Scientist: The target is an ArsR family transcriptional regulator from Halobacteria: MGDSEDSDDERDDTGKFTEKYPASAFLDALRNLGGAAGTADVADEIGCPQRTAYHRLSNLRDDGQIDSRQVGGAMLWVVENGG

The starting antibody Fv, with heavy (HC) and light (LC) chains each numbered sequentially, is: VH: QVQLVESGGGVVQPGRSLRLSCASSGFTFSDSVMHWVRQPPGKGLEWVAFIINKPVLSYYSDSVKGRFTISRDNSKNTVYLQMNSLRAEDTALYYCARSAEYDPDTSYIAYWGQGTLVTVSS VL: EIVLTQSPSSLSASVQDRVTITCRASQVVDDNLAWFQQKPGKAPKLLIYAADNLESGVPSRFRGSGSGTDFTLTISSLQPEDFATYYCQQYFDLPFTFGGGTKVDIK

In silico complex, binder last:
């Protein structure tokens, strides 16, 4: 696990950039938080910037892997809610 | 007209449990966004939790997360707050509340019950 | 979580005075801010939603303004029934939070 000094950039053994925060980490974070959580909750669980968490969670939702529900101005991200 | 009536408050020792109920009428309960909000005597308001319609999704303030559970029984038009591991700082008047709109994304609180008092003391 | 700081914590005013109460958010809440009035022994009552929209049945002397982080509730001509405690609440991000309150007393 030899990561680069840049918090957002990593390289594999071939010199290609790799995701520092893979999509599976966000799914695991949602599950660890009880299946539903806000963007800040997920960011705190992973240790990433909130903007990074929002982007990754949005991609997972757009891919159909998770759902979201808006309450007031807040977004809840939802895994395993069967929707 | 919207009516919200809380019950189940009382005096309990720290570490014990208590379950609050909120009976409601005058609206389509199954579509509603419901909240618990508490107010310690002589102090300000503190949001506790909300719950939305099916499937049931809920969210809690950090002060109660892991100890309290909000739930709903749509057949009885009732919201519950199960309060476990009670602490002195949980002493408050507990209000049941409903958001103004059924749509969760426009969810500001507009309707309040009169509250039920929970006192946690040794 | 988003902290709402109300100022002042209390004030004394006379009937017919103009009263201004502020609410400052620790982060941007856009216009997802509500104002409530609470009289002793009573449940809160919604006055303003979405920063500046007057709830039905609320007198027009109440006005909300602001966006982003800085919000104001103004009572243009204080009436005897307006002596109460006022709270702001954000519903922009979870957990939802209330301000600490502003008590308006009769001078």
């Amino acid at each position: 696990m030899g990561d680069s000094e840049d918090s957002d950039d990593e390289r594999d053994d071939t010199g290609k950039f790799t995701e520092k925060y893979p999509a599976s980490a966000f799914l695991d974070a949602l599950r660890n938080l009880g299946g539903a959580a806000g963007t800040a909750d997920v960011a705190d669980e992973i240790g990433c910037p909130q903007r990074t968490a929002y982007h990754r969670l949005s991609n997972l939702r757009d891919d159909g892997q998770i759902d979201s529900r808006q309450v007031g101005g807040a977004m809840l991200w939802v895994v395993e809610n069967g929707g | 007209q919207v009516q919200l009536v809380e019950s189940g408050g009382g005096v309990v020792q720290p570490g014990r449990s208590l379950r609050l109920s909120c009976a409601s009428s005058g609206f389509t309960f199954s579509d509603s966004v419901m909240h618990w909000v508490r107010q310690p005597p002589g102090k300000g308001l503190e949001w506790v939790a909300f719950i939305i319609n099916k499937p049931v999704l809920s969210y809690y303030s950090d002060s109660v997360k892991g100890r309290f559970t909000i739930s709903r029984d749509n057949s009885k038009n009732t919201v519950y707050l199960q309060m476990n591991s009670l602490r002195a700082e949980d002493t408050a008047l507990y209000y049941c509340a409903r958001s103004a709109e059924y749509d969760p994304d426009t969810s500001y609180i507009a309707y309040w019950g009169q509250g039920t008092l929970v006192t946690v003391s040794s | 979580e988003i902290v709402l700081t109300q100022s002042p914590s209390s004030l004394s005013a006379s009937v017919q005075d103009r009263v201004t109460i502020t609410c400052r958010a620790s982060q941007v809440v856009d216009d997802n801010l509500a104002w409530f009035q609470q009289k002793p022994g009573k449940a809160p009552k919604l006055l303003i939603y979405a920063a500046d929209n007057l709830e039905s049945g609320v007198p027009s002397r109440f006005r909300g303004s602001g966006s982003g982080t800085d919000f104001t509730l103004t009572i243009s001509s204080l009436q005897p029934e307006d002596f109460a405690t006022y709270y702001c609440q954000q519903y922009f991000d979870l957990p939802f939070t209330f301000g600490g309150g502003t008590k308006v007393d009769i001078k």

Colleague: All the structures and binding outcomes we discuss come from computation, and none has been measured.

Scientist: What does LC Y91I/F92G do?

Colleague: Predicted affinity rises sharply, and this mutant becomes the running best. LC Ile91 keeps the tyrosine's backbone hydrogen bond to target Gly73 and adds packing against Gly72, while LC Gly92 gives up a backbone bond to target Ala74. Elsewhere, HC Asp105 replaces HC Pro104 as the backbone partner of target Gly72. Smaller side chains may let this glycine loop settle better, but neither mutation can be credited alone.

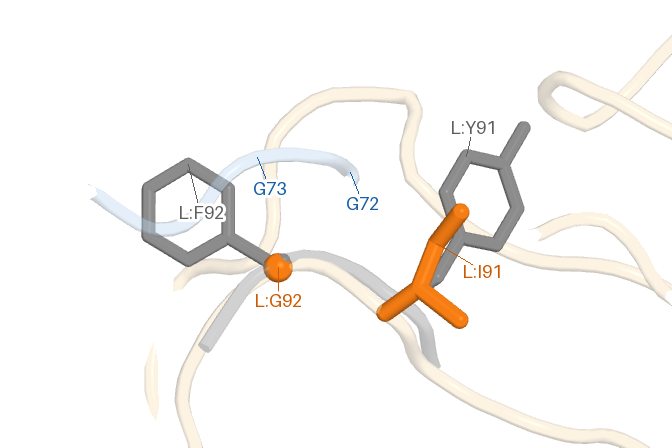
LC Y91I/F92G beside target Gly72 and Gly73, with old side chains gray, new ones orange and target residues blue. Only one of the repeated predictions is pictured each time, with dashes for its possible hydrogen bonds; a bond that most other predictions lack is treated as absent in the text.

Scientist: On that background, what about HC S107I/LC G92F?

Colleague: Computed binding goes down. LC Phe92 recovers the backbone bond to target Ala74, but LC Ile91 stops packing against target Gly72, which HC Ile107 only grazes. Restoring that bond is evidently not enough to make the pair worthwhile.

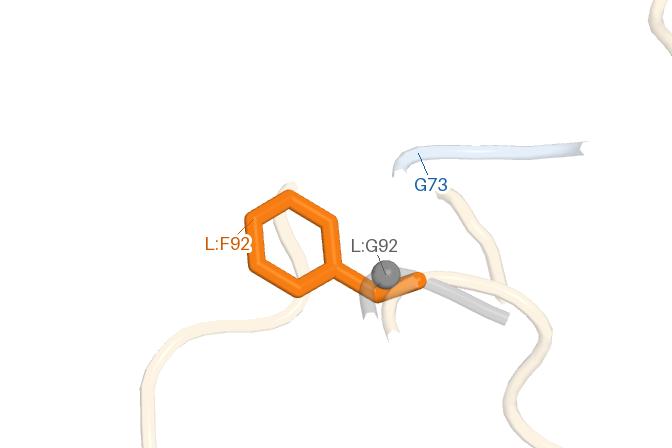
LC G92F with target Gly73.

Scientist: How does HC F50W fare?

Colleague: It is predicted to be severely damaging. HC Phe50, in CDR-H2, rests against target Val71 and Leu76, whereas the tryptophan mutant cannot be placed reliably on the target. I infer that this hydrophobic spot lacks room for a larger ring.

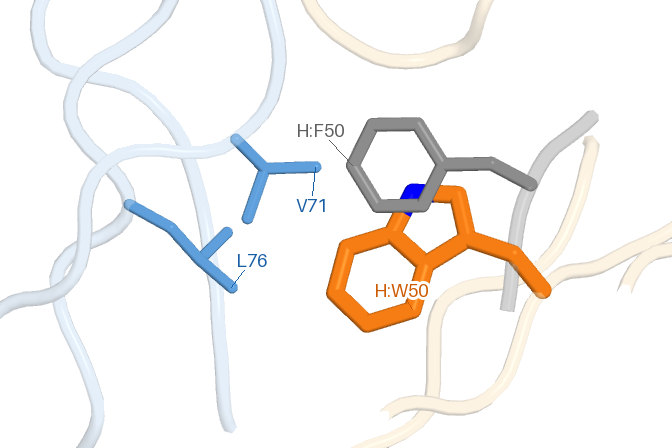
HC F50W with target Val71 and Leu76.

Scientist: And HC L57P/LC I91L?

Colleague: That mutant is inferior by the score. HC Pro57 still touches target Leu76 and Val78, as leucine does. LC Leu91 keeps the backbone bond to target Gly73 but loses the packing against Gly72. Isoleucine's branching may fit better, or proline may strain CDR-H2; the pair doesn't separate these explanations.

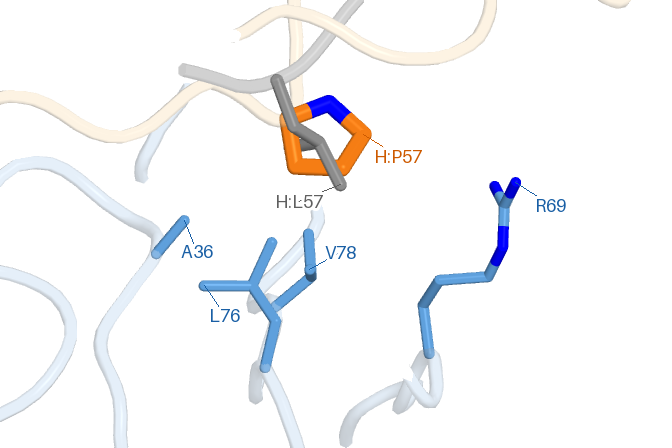
HC L57P amid target Ala36, Arg69, Leu76 and Val78.

Scientist: What happens with LC F96N?

Colleague: Predicted affinity falls steeply. LC Phe96, in CDR-L3, lies against target Val71, while asparagine finds no lasting contact. A short, polar amide is probably a poor replacement for a ring covering a hydrophobic side chain.

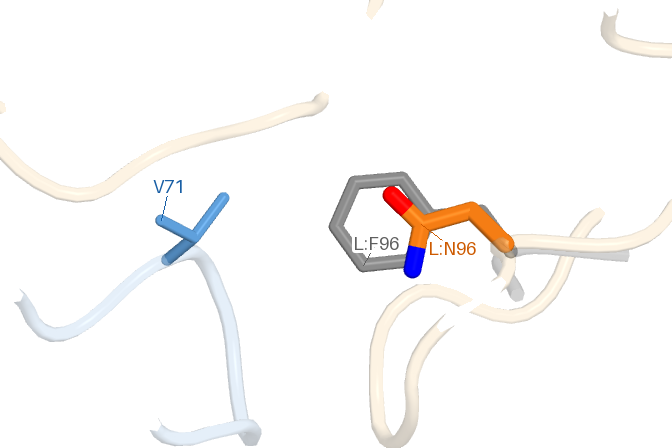
LC F96N with target Val71.

Scientist: What is the outcome for HC I52F?

Colleague: It is predicted to impair binding. HC Ile52 leans on target Arg69, and phenylalanine reaches both Arg69 and Val71. The contacts don't explain the decline, though they show that touching more of the target need not help.

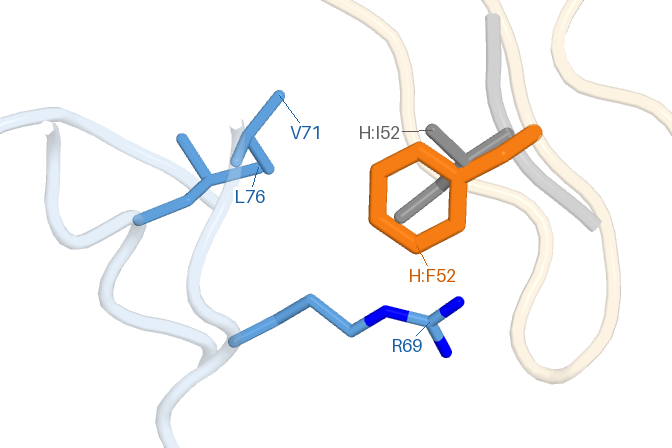
HC I52F near target Arg69, Val71 and Leu76.

Scientist: What about HC D105G, in CDR-H3?

Colleague: Computed binding goes up, and the mutation joins the running best. HC Asp105's backbone bond to target Gly72 gives way to glancing contacts with Gln70 and Gly72, while LC Asp93 gains a hydrogen bond to target Gln50. Glycine's flexibility may let the interface readjust, or removing a negative charge may suit this acidic target.

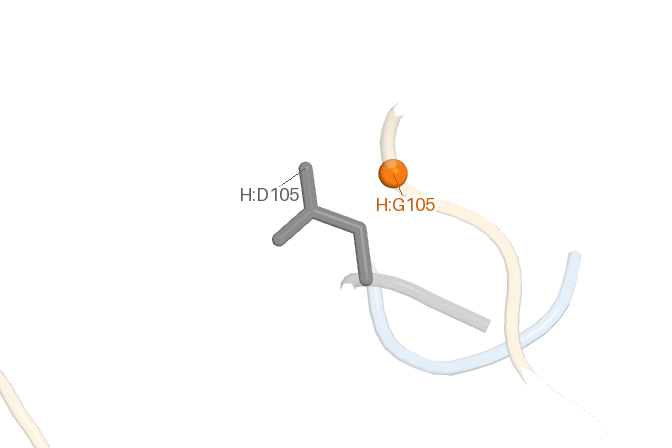
HC D105G, with the old binder overlaid on the new pose and no target residue near enough to draw.

Scientist: How does HC P55W compare with that?

Colleague: It is far inferior by the score. Tryptophan contacts target Arg69, as proline does, but its neighbors suffer. HC Ile52 and HC Lys54 lose their respective packing and backbone hydrogen bond with target Arg69, and HC Leu57 leaves target Leu76. Proline may hold CDR-H2 in a shape that supports those contacts.

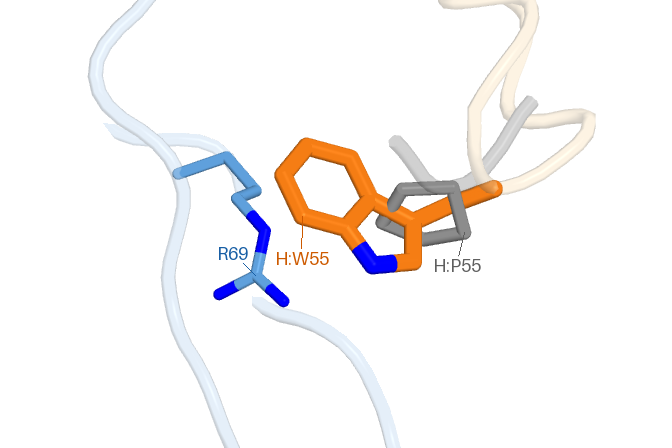
HC P55W with target Arg69.

Scientist: And HC V33I, in CDR-H1?

Colleague: It is predicted to be tolerated, with essentially no change, so the running best keeps valine. Either residue only brushes target Val71. HC Asn53 gains a backbone hydrogen bond to target Arg69, without evident benefit.

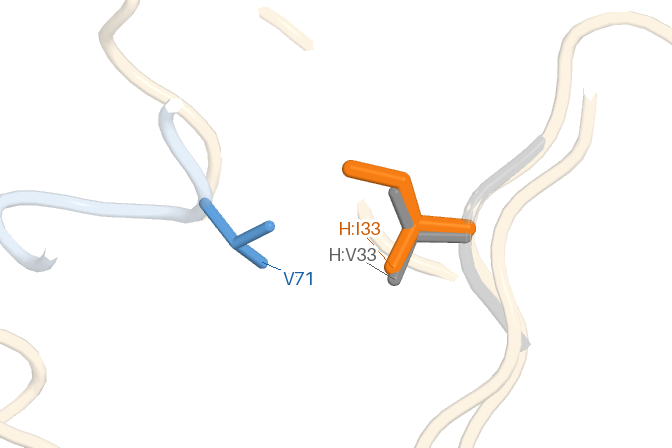
HC V33I with target Val71.

Scientist: What comes of HC Y59V/LC F96I?

Colleague: Computed binding goes down a long way. In the running best, HC Tyr59 hydrogen-bonds to target Asp41 and packs against Ala37, Asp41 and Leu76, while LC Phe96 covers target Val71. With both rings replaced, no dependable bound arrangement emerges. The shorter side chains probably cannot span those gaps, though their separate effects are unknown.

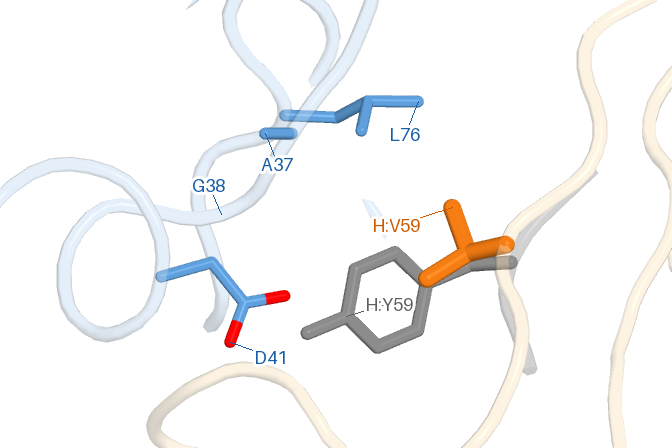
HC Y59V with target Ala37, Gly38, Asp41 and Leu76.

Scientist: What does HC L57F/LC G92L do?

Colleague: It is predicted to impair binding greatly. HC Phe57 keeps target Leu76 but trades Val78 for Ala36 and Ala37, and LC Leu92 forms the backbone bond to target Ala74. Meanwhile, HC Tyr59 loses packing with target Ala37 and Asp41, and LC Asp93 loses its bond to target Gln50. The new ring may crowd HC Tyr59, but either mutation could be responsible.

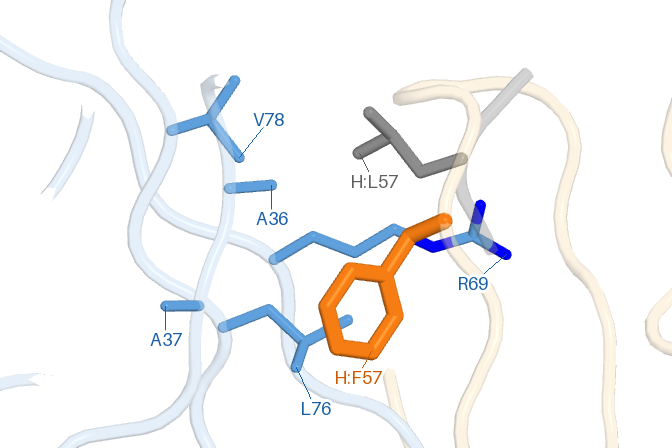
HC L57F among target Ala36, Ala37, Arg69, Leu76 and Val78.

Scientist: How about LC L94M?

Colleague: Predicted affinity falls. Methionine touches target Ala74 and Leu76 just as leucine does, yet HC Tyr59 loses target Ala37 and LC Asp93 loses its bond to target Gln50. Leucine's compact, branched shape may seat the surrounding interface better.

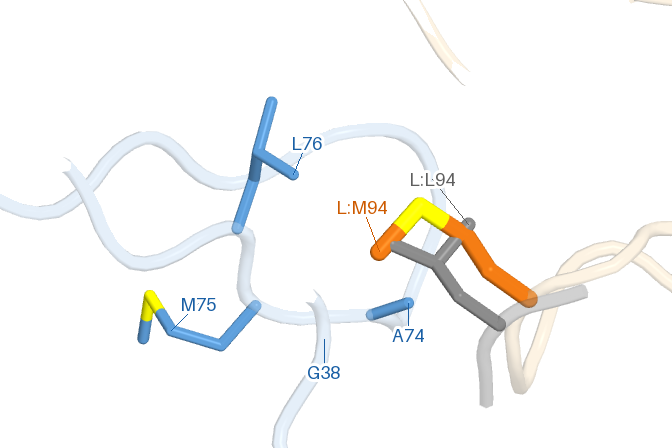
LC L94M with target Gly38, Ala74, Met75 and Leu76.

Scientist: And LC N32T, in CDR-L1?

Colleague: It is predicted to be advantageous and is carried into the running best. Both asparagine and threonine make only faint contact with target Gly73, so the contacts leave this gain unexplained.

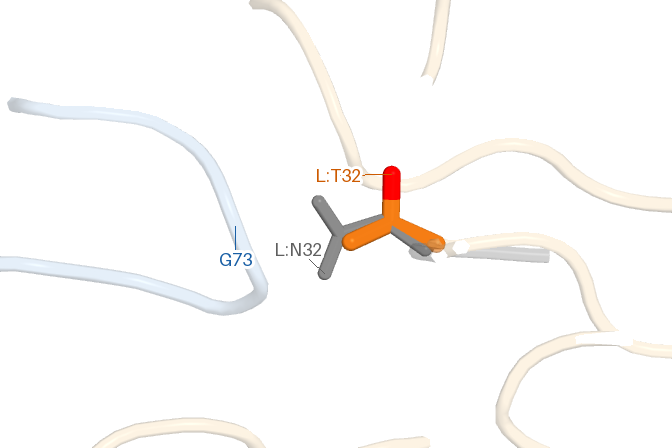
LC N32T beside target Gly73.

Scientist: What follows from HC K54D?

Colleague: Computed binding goes down. HC Lys54 has a backbone hydrogen bond with target Arg69, whereas aspartate scarcely meets that residue. An acid near an arginine might seem attractive, but no salt bridge appears, and the lost bond may account for the decline.

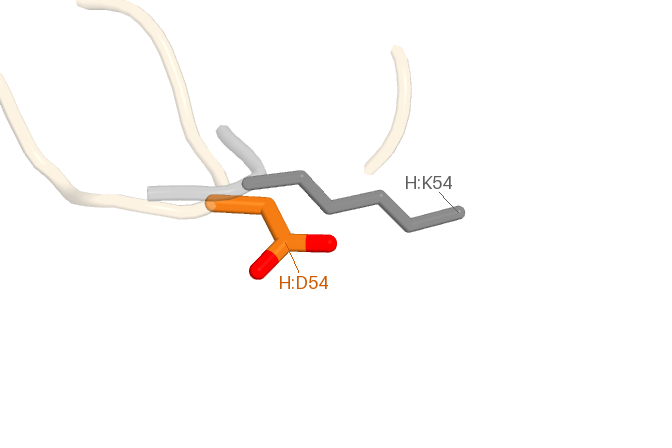
HC K54D, with no target residue close enough to show.

Scientist: What about HC S107T?

Colleague: Predicted affinity stays about level, so serine remains. HC Ser107 skims target Gly72, and threonine forms a hydrogen bond to its backbone. That bond may merely repay the cost of taking the polar groups out of water.

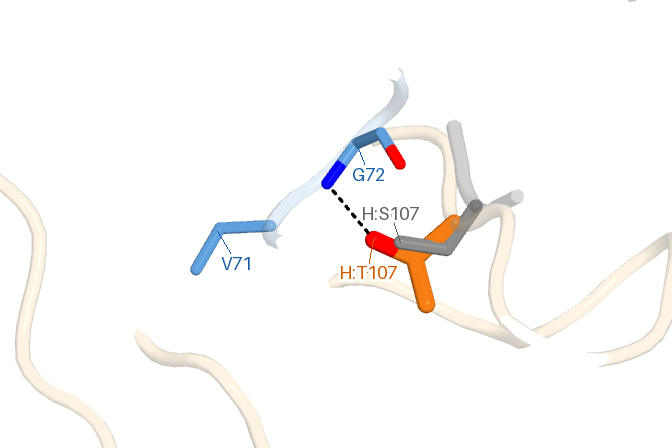
HC S107T with target Val71 and Gly72.

Scientist: How does HC Y59R fare?

Colleague: It is predicted to be highly damaging. Tyrosine's hydrogen bond and packing with target Asp41 are replaced by a salt bridge to Asp41 and contact with Leu76. LC Asp93 also loses its bond to target Gln50. Charge pairing apparently cannot substitute for a rigid ring that both packs and positions a hydroxyl.

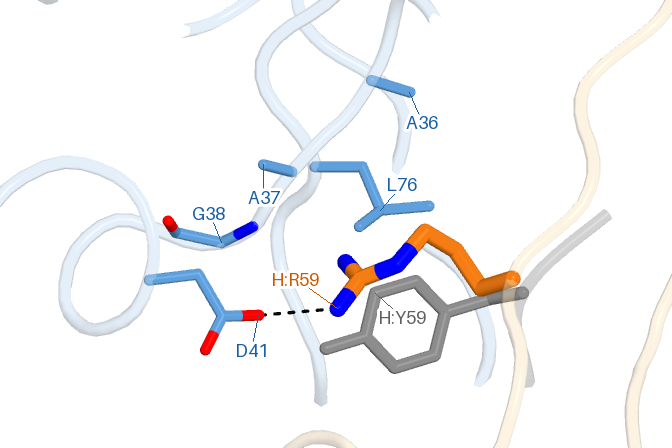
HC Y59R with target Ala36, Ala37, Gly38, Asp41 and Leu76.

Scientist: Which design is best overall?

Colleague: The one carrying HC D105G and LC N32T/Y91I/F92G, which is far superior to the start by the score and has a confidently modelled interface: VH: QVQLVESGGGVVQPGRSLRLSCASSGFTFSDSVMHWVRQPPGKGLEWVAFIINKPVLSYYSDSVKGRFTISRDNSKNTVYLQMNSLRAEDTALYYCARSAEYDPGTSYIAYWGQGTLVTVSS VL: EIVLTQSPSSLSASVQDRVTITCRASQVVDDTLAWFQQKPGKAPKLLIYAADNLESGVPSRFRGSGSGTDFTLTISSLQPEDFATYYCQQIGDLPFTFGGGTKVDIK

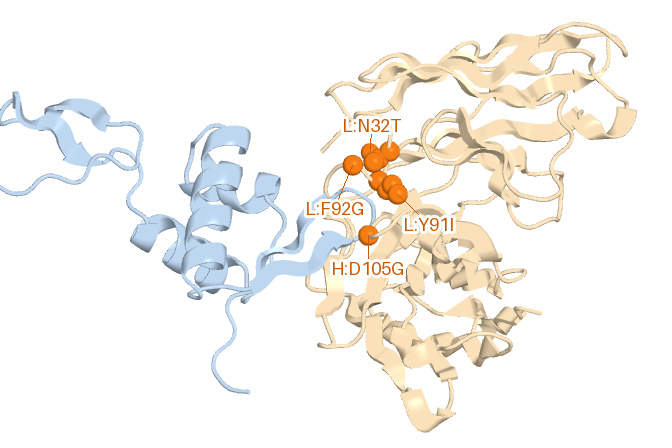
The whole final complex, with the target pale blue, the binder pale orange and side chains that differ from the start as orange spheres.

Scientist: So what does this target want from a binder?

Colleague: The predictions favor closely fitted hydrophobic cover for the target strands bearing Val71, Leu76 and Val78, supplied by HC Phe50, HC Ile52, HC Leu57, LC Leu94 and LC Phe96. At the glycine loop between those strands, they favor LC Ile91, which packs and makes a backbone bond, paired with LC Gly92. They also prefer glycine at HC 105 and, for unclear reasons, threonine at LC 32.

Around that core, the favored design has HC Tyr59 hydrogen-bonded to target Asp41, LC Asp93 to target Gln50, and HC Lys54 making a backbone bond with target Arg69, with HC Pro55 retained next door.

The predictions argue against larger aromatics at HC 50, 52 and 55, aspartate at HC 54, methionine at LC 94, asparagine at LC 96 and arginine at HC 59. An added hydrogen bond or salt bridge is no assurance of better computed binding, especially when existing packing is lost along the way.